The surface our binder covered, on a DUF7736 domain-containing protein from Streptomyces, was made of helices and loops, with neighbouring tryptophans, a stretch of leucines and valine, and a scattering of charged side chains. Every structure and every verdict on binding here came from computation, not measurement.

The target: MADDAIKTNAEARNFPLADILSVTTGLMLTRRTPSPGGALDEIFEFMTGEKLAWWQAPRAADVCTEAFMAQHPFLAELKPPKVQKSPLGKATLALWLTAAELKHGTKLAIEPLTDWVHQDQGQELLDRVELVNLPTVKAGP

The starting design, a 64-residue minibinder: MTRKQRKAMKKFLRAAIKGAIEAGEKEIRTNDDPEETDAFLAMQGKIIRESTEFIKKLEEMDRQ

Predicted complex (target, then binder):
Amino acid sequence: MADDAIKTNAEARNFPLADILSVTTGLMLTRRTPSPGGALDEIFEFMTGEKLAWWQAPRAADVCTEAFMAQHPFLAELKPPKVQKSPLGKATLALWLTAAELKHGTKLAIEPLTDWVHQDQGQELLDRVELVNLPTVKAGP
Amino acid sequence: MTRKQRKAMKKFLRAAIKGAIEAGEKEIRTNDDPEETDAFLAMQGKIIRESTEFIKKLEEMDRQ
């Protein structure tokens, strides 16, 4: 089947588990610099095939999180502890991340999205602007 | 895209730039972790850079 050859040519790429968990958890777990153009931009460009503007990142994170968990179901079970912003809380998160890396490895092979929907950057910004700046009407019917 | 839509987009982008600058200044004052601060400031810089570039494109469209 030609489908297998096409999908096999979209090769998986290894990313640090810490970077993948930064996407899935929304926590700043990445150890890579520099930014901007750092870990998350690199992952999003690989996953979507295009360079995204900052206002496109929330949509990309949601879609990528679903794909990461479909490819590696253990990610859905990796839930970071809720911690206070303190040295102890940071150490607790670092230990949690280290434990995950010991169990699953420091790198994870990720295949790019097959169903990413391109949206014009200007149009996505307009949609966001309209959502944030909806007209305020005191007397609503 | 109308001129009114471009004006609304530029207003939003200027607010995002101001917010990114203020968030970066607050982060420097309040977070003692240089790696966290560096990553946060890099994200604010991305917001500033990309928003500024898009404003320039919108201004070029206004001149045509």
């Amino acid at each position: 089947m030609a489908d297998d050859a096409i999908k096999t040519n979209a090769e998986a790429r290894n990313f640090p588990l810490a970077d993948i968990l930064s996407v899935t958890t929304g926590l700043m777990l990445t150890r890579r610099t520099p930014s901007p153009g750092g870990a998350l931009d690199e992952i999003f460009e690989f996953m979507t095939g295009e360079k995204l503007a900052w206002w496109q990142a929330p949509r990309a994170a949601d879609v990528c999180t679903e794909a990461f968990m479909a490819q590696h179901p253990f990610l859905a079970e990796l839930k970071p502890p809720k911690v206070q912003k303190s040295p102890l809380g940071k150490a607790t998160l670092a230990l949690w991340l280290t434990a995950a890396e010991l169990k699953h490895g420091t790198k994870l092979a990720i295949e790019p999205l097959t169903d990413w929907v391109h949206q014009d950057q200007g149009q996505e910004l307009l949609d966001r602007v309209e959502l944030v700046n909806l007209p305020t009407v005191k007397a609503g019917p | 895209m109308t001129r009114k839509q471009r004006k609304a987009m530029k207003k939003f982008l200027r607010a995002a730039i101001k917010g990114a600058i203020e968030a970066g200044e607050k982060e420097i004052r309040t977070n003692d972790d240089p790696e966290e601060t560096d990553a946060f400031l890099a994200m604010q810089g991305k917001i500033i850079r990309e928003s500024t570039e898009f404003i320039k494109k919108l201004e070029e469209m206004d001149r045509q």

From the binder's first helix, Q5, M9, F12 and L13 lay along the target helix running from G122 to V129. Binder F12, A16, K46, I47, E50 and S51 surrounded target W54, while binder F54 met target W55. Salt bridges joined binder K46 to target D41, and binder D33 and E36 to target K90. Each step made a mutation in the best design so far, which we'll call the parent.

## Step 1: E50V

The E50V variant's predicted affinity for the target decreased sharply. This second-helix glutamate had rested against target A53 and W54 and hydrogen-bonded to the W54 backbone, which a valine side chain cannot do. The variant had no reliable pose, so blaming that bond was only an inference. The parent stayed.

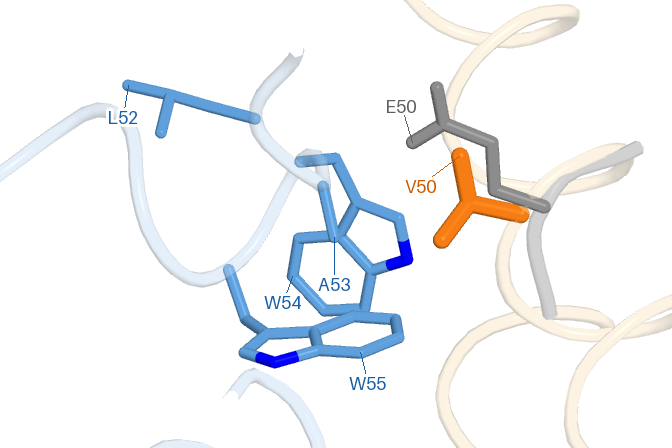
E50V laid onto the parent's pose, with the old side chain gray, the new one orange, and target L52, A53, W54 and W55 blue. Only one of the repeated predictions is pictured each time, with dashes for its possible hydrogen bonds; the description keeps to bonds found in a majority of the models.

## Step 2: F54R

With F54R, the binder was expected to bind far less tightly, and the mutation was dropped. On the second helix, the phenylalanine had covered target W55, G122 and L125. No convincing complex emerged with arginine, perhaps because its charge suited that nonpolar patch poorly.

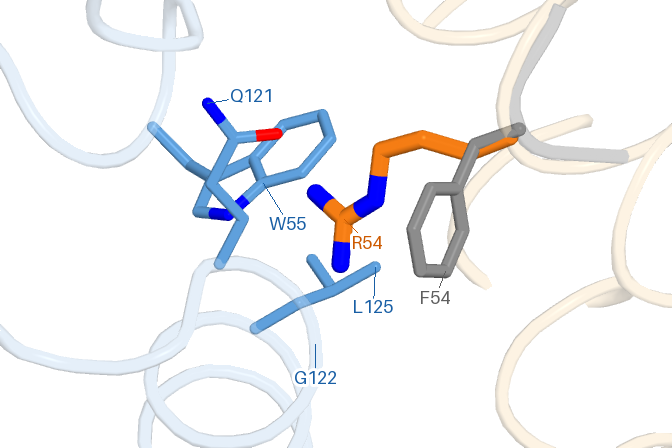
F54R laid onto the parent's pose, beside target W55, G122 and L125.

## Step 3: L13Y

Modelled affinity after L13Y stood far below the parent's, so leucine remained. It had reached from the first helix to target L125. The variant could not be placed with confidence; possibly the larger ring lacked room.

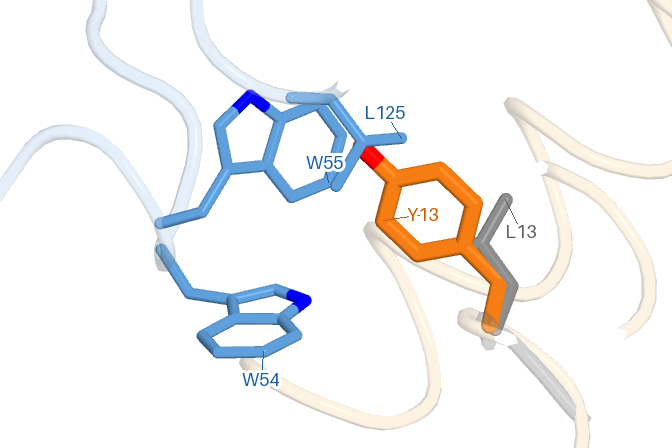
L13Y overlaid on the parent's pose, near target W54, W55 and L125.

## Step 4: E50F

E50F was flagged for a possible large loss of affinity and set aside. An aromatic ring might seem a good neighbour for target W54, but it could not replace the glutamate's hydrogen bond to that backbone. That was a plausible cause, though no dependable pose was available to check it.

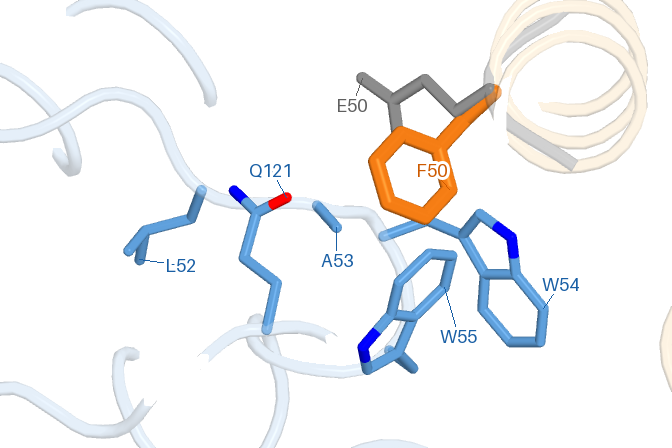
E50F overlaid on the parent's pose, near target A53, W54, W55 and Q121.

## Step 5: E50M

The binder with E50M was predicted to underperform the parent badly, and was not kept. Its placement, too, was uncertain. Branched, aromatic and flexible nonpolar side chains had now all failed beside target A53 and W54, suggesting that the glutamate's polar end mattered.

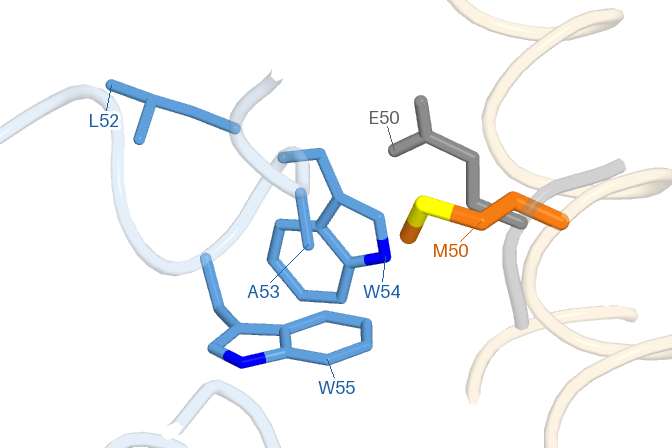
E50M laid onto the parent's pose, beside target L52 through W55.

## Step 6: S51I

The S51I variant's computed affinity fell steeply, and the parent stood. This second-helix serine had hydrogen-bonded to target W54. Isoleucine removed the hydroxyl and added bulk; with no trustworthy pose, either could have been responsible.

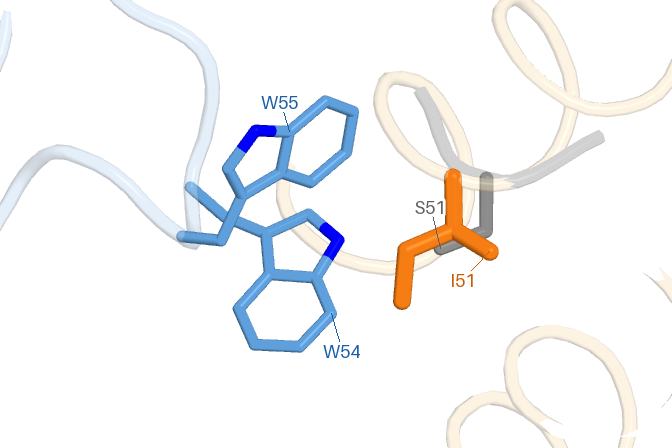
S51I laid onto the parent's pose, beside target W54 and W55.

## Step 7: M1P

With M1P, the binder was expected to bind much more tightly, and this became the parent. Neither residue at the binder's N-terminus touched the target consistently. Elsewhere, binder L13, M43 and K46 gained packing against target W55, M28 and G37, respectively. Binder M9 and A39 left target G122 and M28, and binder D33 lost its bridge to target K90. Those shifts did not explain how proline helped.

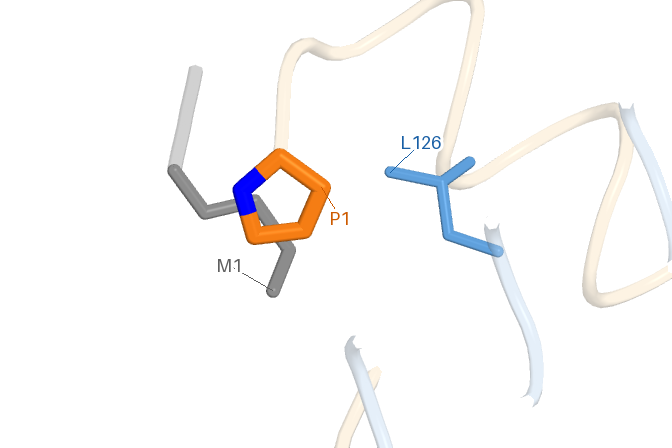
M1P, shown with target L126.

## Step 8: K56E

Predicted affinity after K56E stood about level with the parent's, and lysine was retained. Neither side chain at this second-helix position held a target contact, which probably explained why reversing the charge mattered so little. Binder E36 picked up packing against target K90, to no evident benefit.

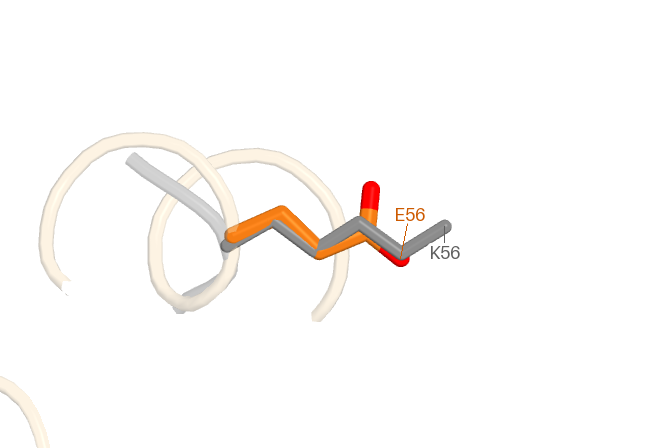
K56E, with no target residue near enough to draw.

## Step 9: F12Y

F12Y was flagged for a possible affinity gain, and it joined M1P in the parent. The first-helix ring still nestled among target W54, L125, R128 and V129, while its new hydroxyl hydrogen-bonded to R128. Adding a polar bond without sacrificing packing was the likely advantage. Farther away, binder E35 and A39 settled against target R31 and T30, and binder K26 came near the similarly charged target K85.

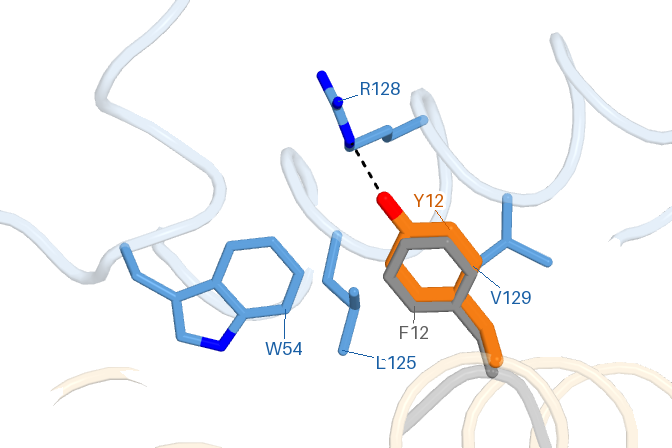
F12Y among target W54, L125, R128 and V129.

## Step 10: K26R

The binder with K26R roughly matched the parent in predicted affinity and was not carried forward. Like lysine, arginine put a positive charge on the first helix close to target K85, so any repulsion presumably persisted.

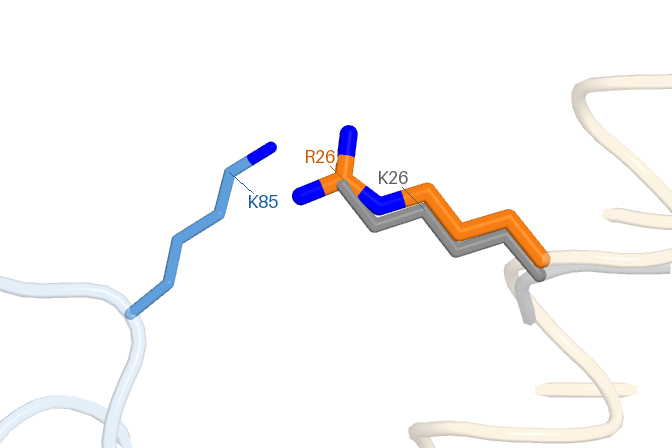
K26R beside target K85.

## Step 11: Y12I

The Y12I variant's modelled affinity decreased greatly, so tyrosine stayed. Isoleucine reached only target V129, giving up the packing with W54, L125 and R128 and the hydrogen bond to R128. Binder D33 and E35 also lost contacts with target R31. This site apparently needed the reach and broad face of a ring.

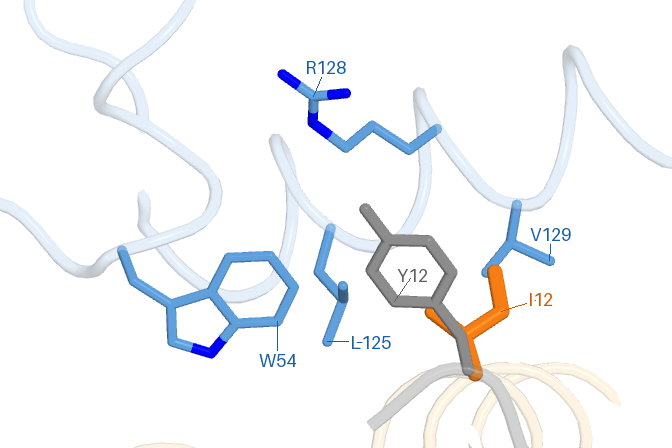
Y12I with target W54, L125, R128 and V129.

## Step 12: M9Q

With M9Q, the binder was expected to bind less tightly, and methionine was kept. It had lain against target L125, L126 and V129. Glutamine held the leucines and hydrogen-bonded to the target G122 backbone, but lost V129. Hydrogen bonds from binder Q5 and N31 to target E130 and K90 also disappeared. This greasy patch seemed to prefer a nonpolar partner.

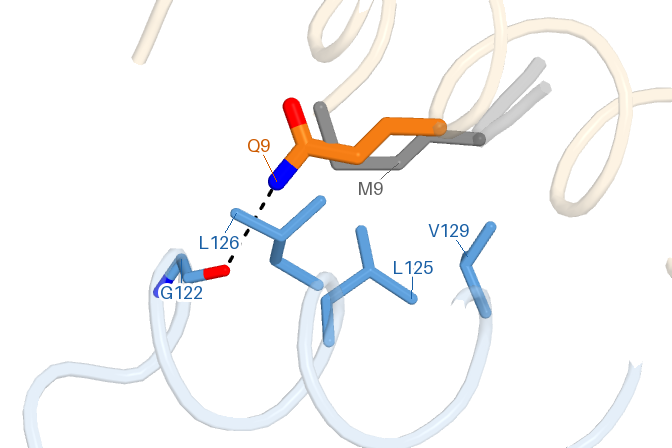
M9Q beside target G122, L125, L126 and V129.

## Step 13: S51A

Computed affinity after S51A stood far below that of the parent, which remained in place. Alanine merely grazed target W54, where serine had made a hydrogen bond. Binder E50 gained packing on that tryptophan, but binder D33 and E35 lost contacts with target R31. Since small alanine and bulky isoleucine both failed, the missing hydroxyl was the likeliest shared cause.

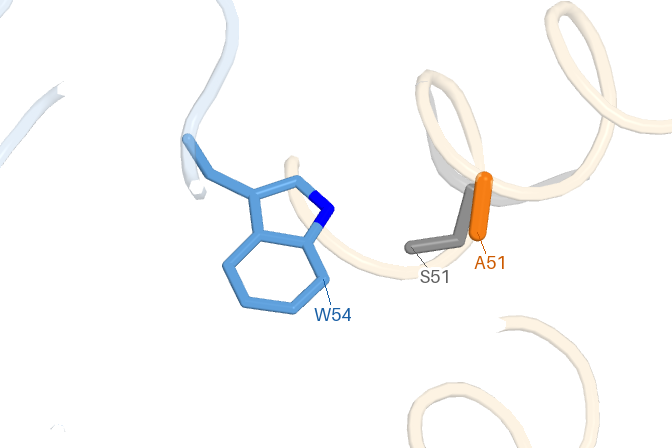
S51A beside target W54.

## Step 14: F54M

F54M was predicted to leave affinity about unchanged, and phenylalanine stayed. Methionine kept the contact with target W55 while letting go of G122 and L125. Set against the arginine result, this suggested that nonpolar contact with target W55 was the position's main job.

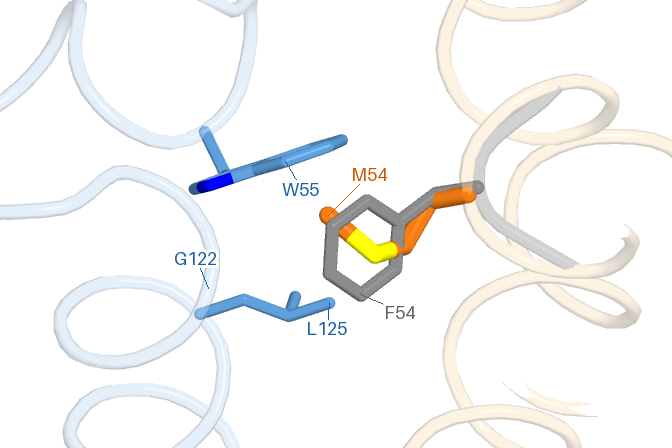
F54M with target W55, G122 and L125.

## Step 15: A39M

The binder with A39M was predicted to underperform the parent and was discarded. This second-helix alanine had touched target T30 and made a backbone hydrogen bond to target T33. Methionine spread across target M28, T30 and P34 but lost that bond. Binder E27 gained a salt bridge to target K85, while binder D33 and E35 lost contacts with target R31. The extra bulk may have unsettled the fit against this loop.

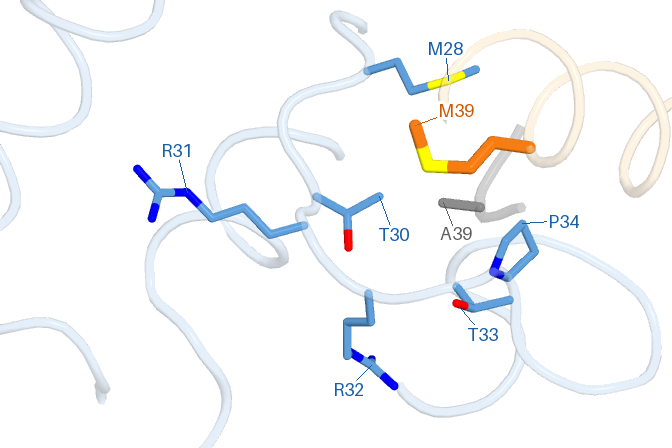
A39M beside target M28 and T30 through P34.

## Step 16: A39Q

The A39Q variant's predicted affinity also decreased, leaving alanine in place. Glutamine lay against target M28, T30 and P34 and hydrogen-bonded to the R32 backbone. Yet the bond to target T33 was again missing, and binder E35 lost its packing and salt bridge with target R31. Size, more than polarity, seemed to be the trouble.

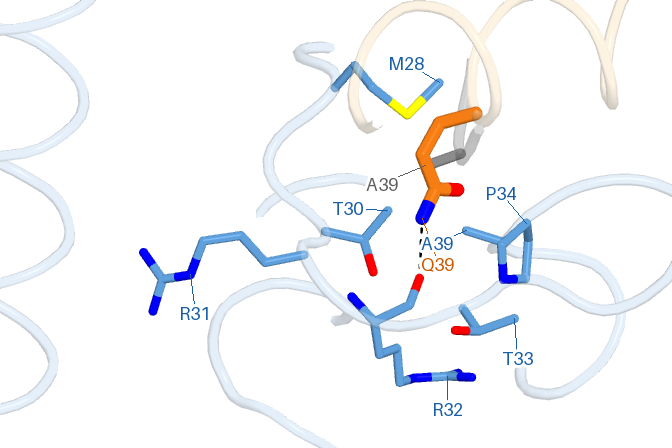
A39Q beside target M28 and T30 through P34.

## Step 17: A16I

With A16I, the binder was expected to bind less tightly, so the parent held. Both side chains touched target W54 from the first helix, but with isoleucine, binder Y12 came off that tryptophan and binder D33 lost its bridge to target R31. The branched side chain may have crowded its neighbours.

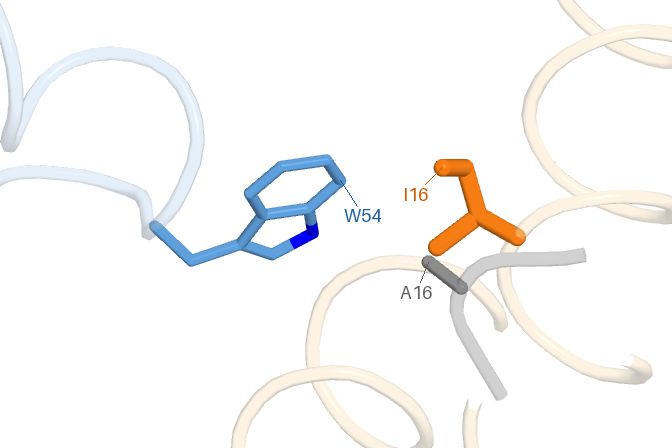
A16I beside target W54.

## Step 18: A42R

Modelled affinity after A42R stood below the parent's, and the mutation was dropped. From the second helix, alanine had only brushed target T33, P36, G37 and G38. Arginine leaned on T33, while binder A39 left target T30 and binder N31 lost its hydrogen bond to target K90. A long, charged side chain was perhaps hard to accommodate so close to the loop.

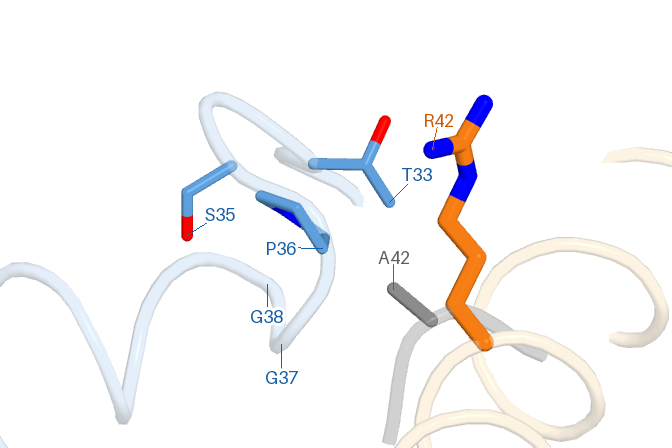
A42R near target T33, S35, P36, G37 and G38.

## What the target wanted

The best design in the series carried M1P and F12Y, and its predicted binding ranked far above the start's, with a confidently modelled interface.

Its sequence: PTRKQRKAMKKYLRAAIKGAIEAGEKEIRTNDDPEETDAFLAMQGKIIRESTEFIKKLEEMDRQ

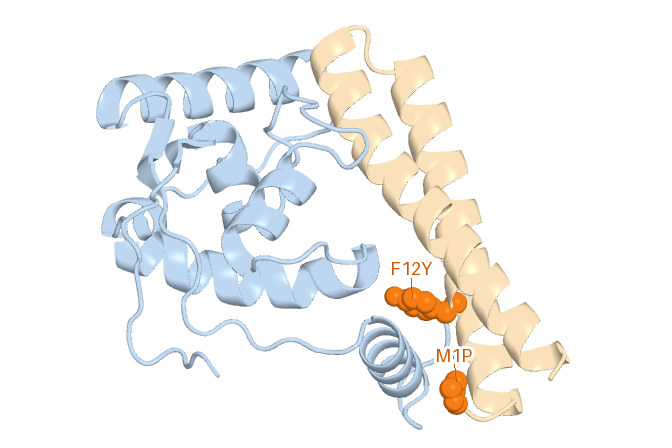
The final complex, with the target pale blue, the binder pale orange, and the side chains changed by M1P and F12Y as orange spheres.

So what did the predictions favor? Around target W54, they favored hydrogen-bonding side chains at binder E50 and S51 and a small one at A16. Along the target's L125 to V129 stretch, they favored an aromatic ring at binder position 12, preferably tyrosine bonding to target R128, with nonpolar M9 and L13 alongside. Against target W55, either phenylalanine or methionine served at binder position 54. Facing the target's T30 to G38 region, alanine did best at binder positions 39 and 42. Proline at binder position 1 was strongly favored, for reasons the contacts left open.

Salt bridges from binder D33, E35 and E36 to target R31, binder E36 to target K90, and binder K46 to target D41 rounded out the modelled interface, though none was tested directly.

The predictions argued against removing the hydrogen bonds to target W54, putting polar or charged side chains at binder positions 9 and 54, and adding bulk at binder positions 13, 16, 39 or 42, even where that bulk brought new contacts.